# Designing a nanobody against a DUF1934 protein

The site on this DUF1934 domain-containing protein from Bacillota poses a mixed chemical problem. Its strands present aromatic and aliphatic side chains, while its loops carry tyrosines and aspartates. A binder has to cover the greasy surface without leaving polar groups buried and unpaired.

None of these binders was made or assayed, and all structures and binding effects are predictions.

Target sequence: MKKNIKVNYKSIFKYDDHHETVQFKSDGIYEKGFDKEKFTFYNNDQKIEIILKGKEMTLANGPSLLNLSYHRKIGNHYHTDYGMIELFTELITMEHDRYLKVKYILSDGYQQLSEVYVMMKYDFYGEENEAI

Starting nanobody: QLQLVESGGGLVQAGGSMRLSCAASGTIKHNIVGWHRQAPGKQRELVARIFRSRPSPDDSVKGRFTISRDNTKNTVYLQMNSLKVEDTAVYYCAAVKIGDVVFPDDDEYWGQGTQVTVSS

Backbone model:
Amino acid sequence: MKKNIKVNYKSIFKYDDHHETVQFKSDGIYEKGFDKEKFTFYNNDQKIEIILKGKEMTLANGPSLLNLSYHRKIGNHYHTDYGMIELFTELITMEHDRYLKVKYILSDGYQQLSEVYVMMKYDFYGEENEAI
Amino acid sequence: QLQLVESGGGLVQAGGSMRLSCAASGTIKHNIVGWHRQAPGKQRELVARIFRSRPSPDDSVKGRFTISRDNTKNTVYLQMNSLKVEDTAVYYCAAVKIGDVVFPDDDEYWGQGTQVTVSS
Repeated sequence: MKKNIKVNYKSIFKYDDHHETVQFKSDGIYEKGFDKEKFTFYNNDQKIEIILKGKEMTLANGPSLLNLSYHRKIGNHYHTDYGMIELFTELITMEHDRYLKVKYILSDGYQQLSEVYVMMKYDFYGEENEAI
Repeated sequence: QLQLVESGGGLVQAGGSMRLSCAASGTIKHNIVGWHRQAPGKQRELVARIFRSRPSPDDSVKGRFTISRDNTKNTVYLQMNSLKVEDTAVYYCAAVKIGDVVFPDDDEYWGQGTQVTVSS
């Protein structure tokens, strides 16, 4: 099932000495399959994908990809323009009820880098009729 | 808003050594910092980067170049040893943020560059 969405995305990165905020709006696509949901939208020319599957979440920007697992610290090979680095993630909270609200921890495996808070609001528009 | 300023470039004979500095106007401890170079007529290329306390030189300069940082001075260094004529380039310091994949390239910060010229 595919539907058009309008996305209002906000994230806050909390560091030990300051915080930073990213916020933007985009058109996008929502896709629902048997066991997963996928959001595709854009920050300028950057294609962003969010995939939800059970207690797991994937955040992707092309080859730059983070997997998050609920209450489990997992390693990621995160691609950057500066090469691949190893990052660790842990999904702390996730609420999904016509919005996506997430808290996760990002670390280097030994020390915390940041706490990340994501709020993604989305609205459906331009739905197809039931005749497919 | 973060400003990066490179220094330490100049003329050096082949086989010599040089240390470049990248001074930041604010904290860079949360960034990946990279040294890049652009030789005349060529594309800019990454030569070394550092993430936290973990340096990673490019294979082309491994064993000759060392990247390091001093977070108390908000400064990243590139120690270049055994310099070759082909290392001649403008060297740029750049910093990028980590974490949310929605940090696009426009949150990347670049310095103005410093010229390194290696003579035979």

Numbering runs sequentially along each chain and follows no antibody scheme. Residues belong to the binder unless marked as the target's.

1. The first design was T27I/R52M. In CDR1, T27 grazed target D17, while R52 in CDR2 formed a salt bridge to target D108, hydrogen-bonded to target Q111 and touched target L113. Predicted binding was essentially unchanged, so the start remained the running best. I27 stayed peripheral, and M52 lay against the arginine's former partners. New hydrogen bonds from S53 to target D108 may have offset the lost salt bridge.

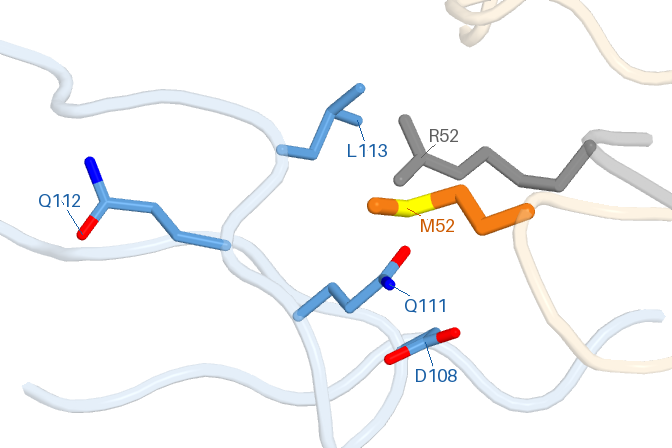
R52M near target D108, Q111, Q112 and L113, with the old side chain gray, the new one orange and target residues blue. In every panel, a dashed line is a polar contact in that particular model; the text follows the consensus of the predictions, so the two can differ.

2. H30G removed a CDR1 histidine that rested on target Y15 and H18 and hydrogen-bonded to target D17. The mutation was predicted to impair binding and was dropped. G30 only brushed target L113, and R52 lost its bond to target Q111. In this setting, apparently nothing compensated for the missing ring.

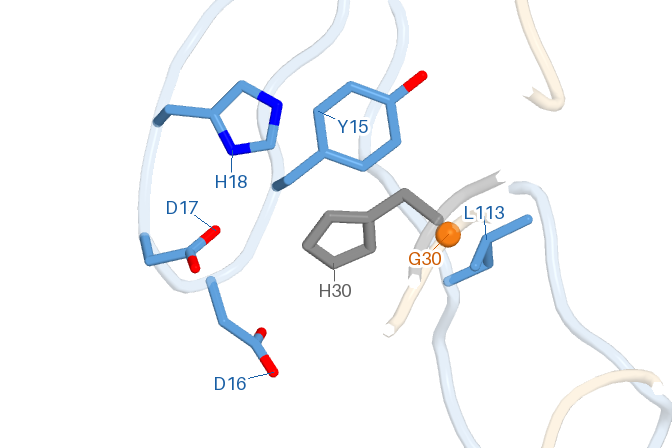
H30G beside target Y15, D17, H18 and L113.

3. V96L lengthened a CDR3 side chain that lay against target Y82. Predicted binding was improved, and this design became the running best. L96 reached target T80 as well as Y82, although F51 lost contact with target L113. Leucine probably filled the space beside this target loop more fully.

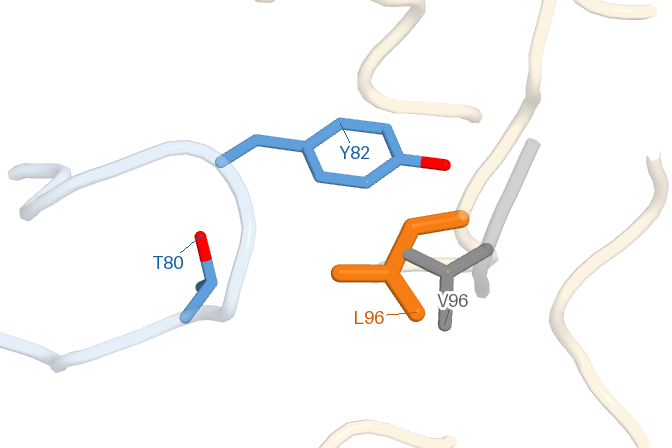
V96L with target T80 and Y82.

4. R52S/D100N replaced two charged residues: R52, which contacted target D108, Q111 and L113, and D100 in CDR3, which sat against target F13. The pair was computed to be favorable and was carried forward. S52 hydrogen-bonded to target D108, N100 stayed on target F13, and Y109 gained a hydrogen bond to target E20. A neutral amide may be easier to bury against an aromatic ring than a carboxylate, but neither mutation was tried alone.

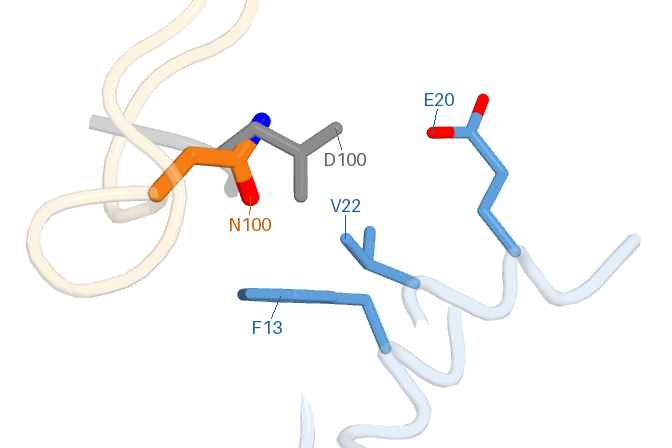
D100N near target F13, E20 and V22.

5. R54D reversed the charge of a CDR2 residue that only skimmed target Y110. Predicted binding stayed about level, and the mutation was not kept. D54 made no lasting target contact, suggesting that charge mattered little at this edge.

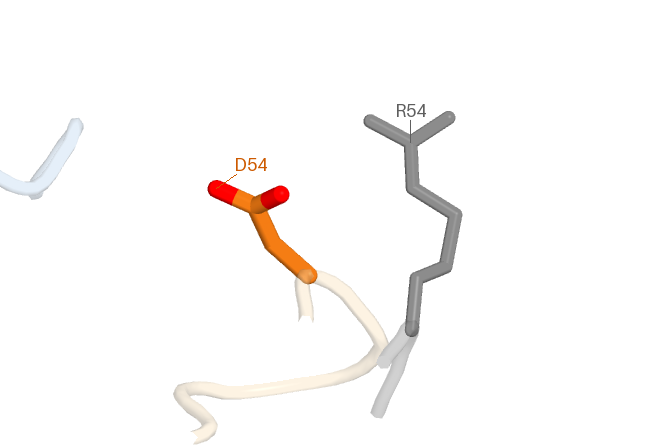
R54D, with the old binder overlaid on the new pose and no target residue near enough to draw.

6. K29P/I32T/D106E altered CDR1 and CDR3. K29 had formed a salt bridge with target D16, I32 had nestled against target T80, Y82 and I85, and D106 had no consistent target partner. This design was predicted to bind far worse and was discarded. It could not be placed reliably on the target, so its contacts offered no explanation. Losing a charge pair, constraining the backbone with proline and making a greasy contact polar could each have contributed.

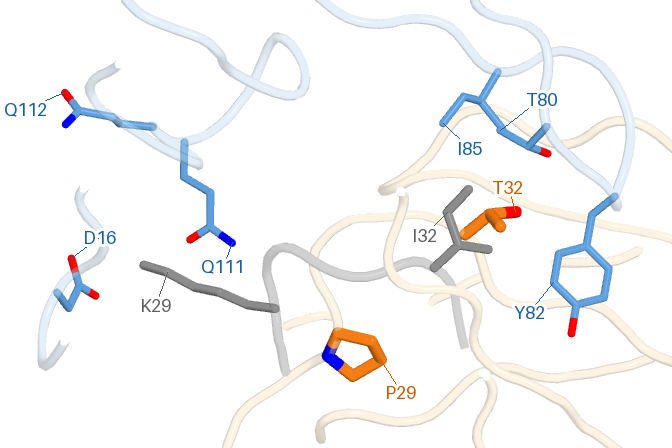
I32T and K29P with target D16, T80, Y82, I85, Q111 and Q112.

7. H30L/A94Y changed the histidine then lying on target Y15 and L113, along with an alanine at the base of CDR3 that grazed target Y82. Predicted binding was greatly reduced, and the running best stood. L30 kept both neighbors and Y94 pressed against target Y82, but the pose shifted, and I32 and L46 lost that tyrosine. The added ring may have crowded them out, though its effect was not isolated.

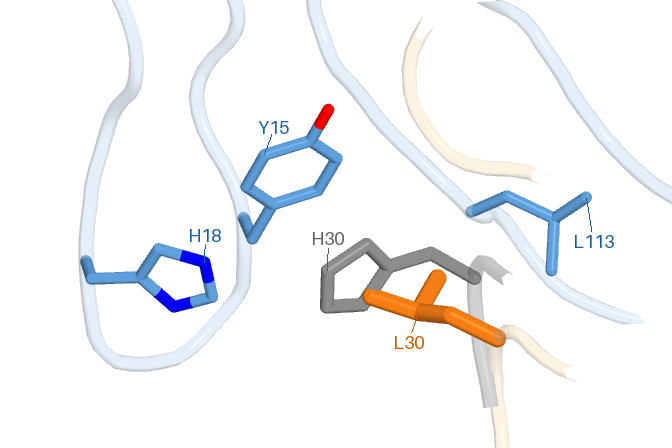
H30L beside target Y15, H18 and L113.

8. Next came H30G/N31Y/V102I. H30 had touched target Y15 and L113, N31 had no stable target contact, and V102 in CDR3 had rested on target Y9 and I48. The combination was predicted to improve binding and became the running best. I102 settled against target L59, L65 and L66 with a backbone hydrogen bond to target N61, while F103 took up target I48. G30 and Y31 made little or no contact. The CDR3 rearrangement plausibly outweighed the loss of histidine, which had been unfavorable alone, but an indirect role for Y31 could not be excluded.

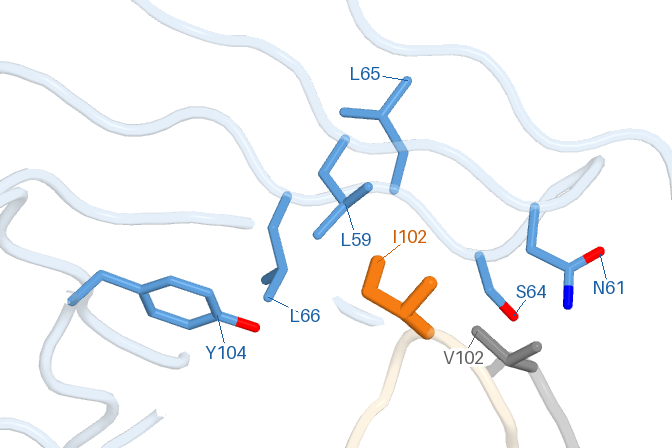
V102I among target L59, N61, L65 and L66, with the old binder overlaid on the new pose.

9. I32V shortened a CDR1 side chain that touched target Y82. The design was predicted to bind about as well as the running best and was not adopted. V32 met target Y82 and I85, so either branched hydrocarbon seemed adequate.

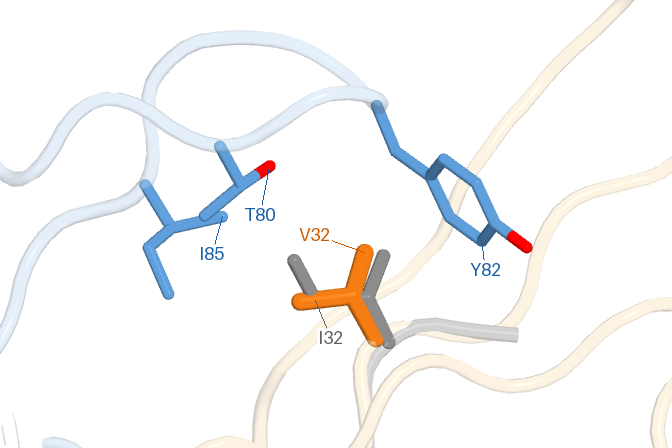
I32V with target T80, Y82 and I85.

10. G99Q/I102A changed two CDR3 residues. G99 had lightly touched target Y15 and L106, whereas I102 had engaged target L59, N61, L65 and L66. The pair was computed to be unfavorable and was set aside. Q99 hydrogen-bonded to target Y15, E20 and Y78, but A102 left the leucines for target Y9. The new polar contacts may not have repaid the loss of hydrophobic burial or of glycine's backbone freedom.

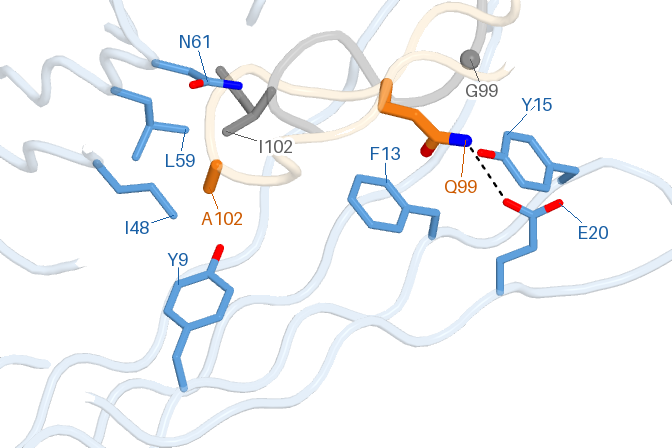
I102A and G99Q near target Y9, Y15, E20, L59 and N61.

11. G99V changed only the glycine at the fringe of target Y15 and L106. Predicted binding was reduced, so glycine stayed. V99 leaned on target Y15, and R54 lost contact with target Y110. The contacts did not readily explain this; perhaps the loop needed a shape that glycine adopts more easily.

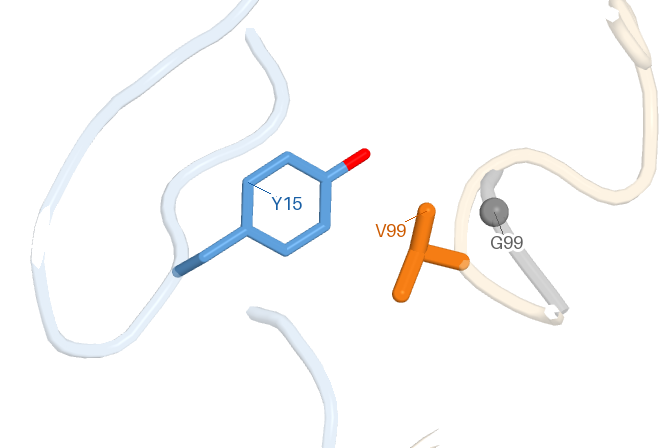
G99V beside target Y15.

12. G34V added a side chain where CDR1 just reached target Y82. Predicted binding was little changed, and the running best was retained. V34 contacted that tyrosine, but I32 lost it and L96 lost target T80, which looked like an even trade.

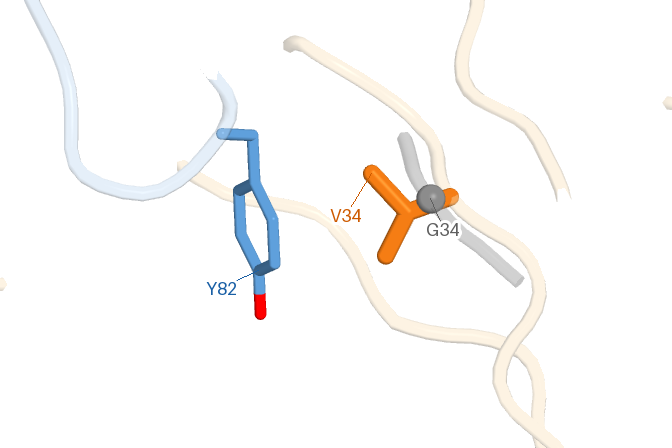
G34V next to target Y82.

13. G34L/E108W enlarged the same glycine and a CDR3 glutamate that both touched and hydrogen-bonded to target Y82. Together they were predicted to impair binding severely, and neither was kept. Both new residues contacted target Y82, but the hydrogen bond vanished, I32 and framework H36 lost the tyrosine, and L96 lost target T80. The pocket around the ring was probably overfilled.

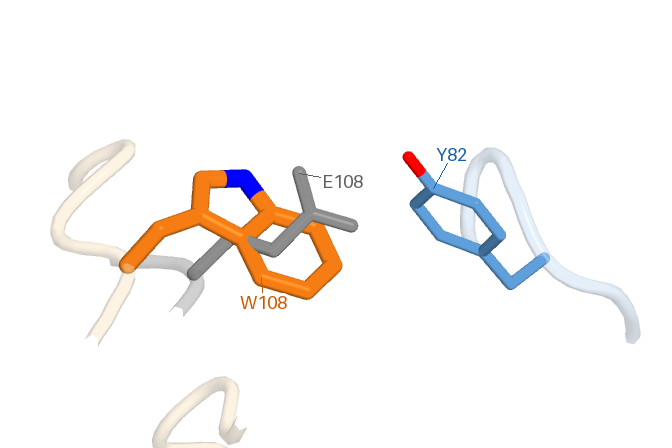
E108W with target Y82.

14. L96F/K97Y/I102Q replaced the leucine on target T80 and Y82, a CDR3 lysine salt-bridged to target E20, and the isoleucine on target L59, L65 and L66. The design was computed to be strongly unfavorable and was dropped. F96 retained only target Y82, and Y97 hydrogen-bonded to target E20. Q102 kept the backbone bond to target N61 but, of the target leucines, only L59. Excess bulk at 96 and a polar amide on a greasy patch were both plausible causes.

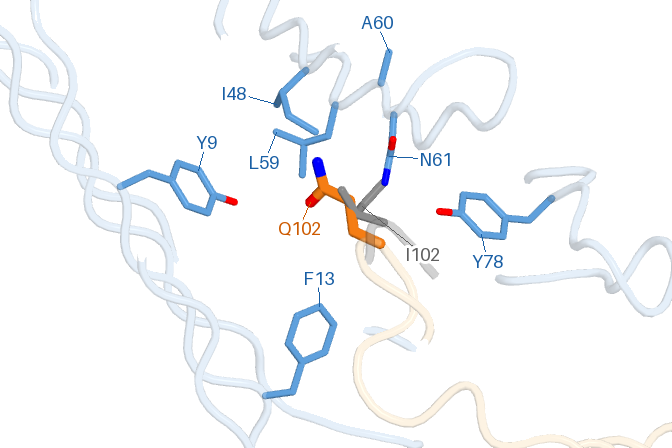
I102Q among target Y9, F13, I48, L59, N61 and Y78.

15. P57Y replaced a CDR2 proline with no persistent target contact. The design was predicted to bind better and became the running best. Y57 likewise had no target partner, while R54 lost target Y110 and K97 lost its salt bridge to target E20. The contacts did not explain the gain, although an effect on loop shape was possible.

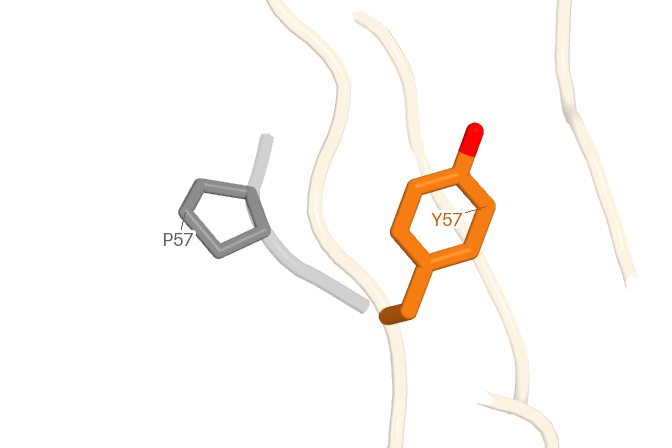
P57Y, with the old binder superimposed on the new pose and no target residue close enough to show.

16. K97T shortened a lysine that by then only brushed target H18. This mutation was predicted to impair binding and was not kept. T97 hydrogen-bonded to target E20, but the binder shifted. CDR1 gained contacts with target Y15 and D17, while F51, L96 and I98 lost target D108, T80 and Y78, respectively. The shift seemingly cost more than the new contacts returned.

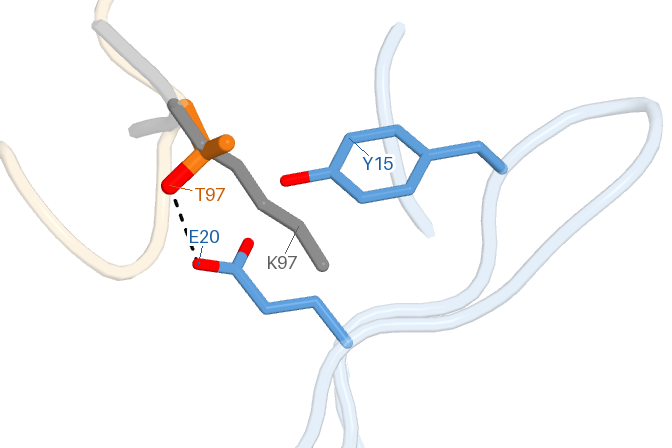
K97T near target Y15 and E20, with the old binder overlaid on the new pose.

The overall best was design 15, carrying H30G/N31Y/R52S/P57Y/V96L/D100N/V102I. It was predicted to bind far better than the start, and its interface was modelled with confidence.

Final sequence: QLQLVESGGGLVQAGGSMRLSCAASGTIKGYIVGWHRQAPGKQRELVARIFSSRPSYDDSVKGRFTISRDNTKNTVYLQMNSLKVEDTAVYYCAALKIGNVIFPDDDEYWGQGTQVTVSS

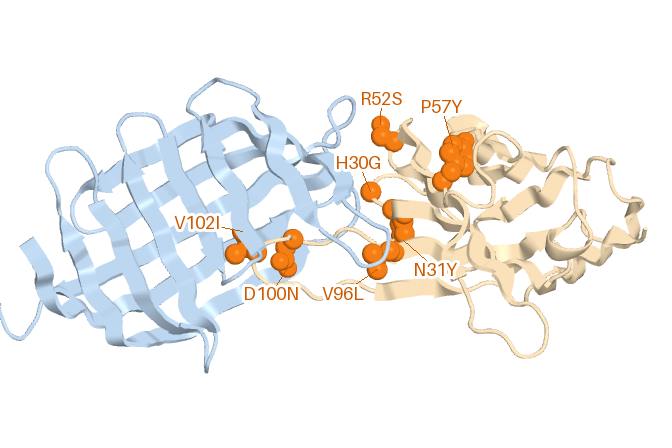
The whole final complex, with the target pale blue, the binder pale orange and side chains that differ from the start as orange spheres.

The predictions favored a snug pocket around target Y82, built from I32, H36, L46, R49, L96 and E108. Medium-sized aliphatic side chains suited positions 32 and 96, while H36 and E108 hydrogen-bonded to the tyrosine and R49 to the target backbone. On the strands, the favored design placed hydrophobic F51, I98, V101, I102 and F103, with neutral N100 against target F13 and glycine retained at 99. At the rim, K29 paired with target D16, whereas positive charge appeared dispensable at 52 and 54. Tyrosine was preferred to proline at 57 despite lacking a target contact.

The predictions disfavored combinations that crowded target Y82 with aromatic rings at 94, 96 or 108, made 102 small or polar, or changed K29 and I32 together. They also disfavored valine at 99 and threonine at 97, even though each added a contact of its own.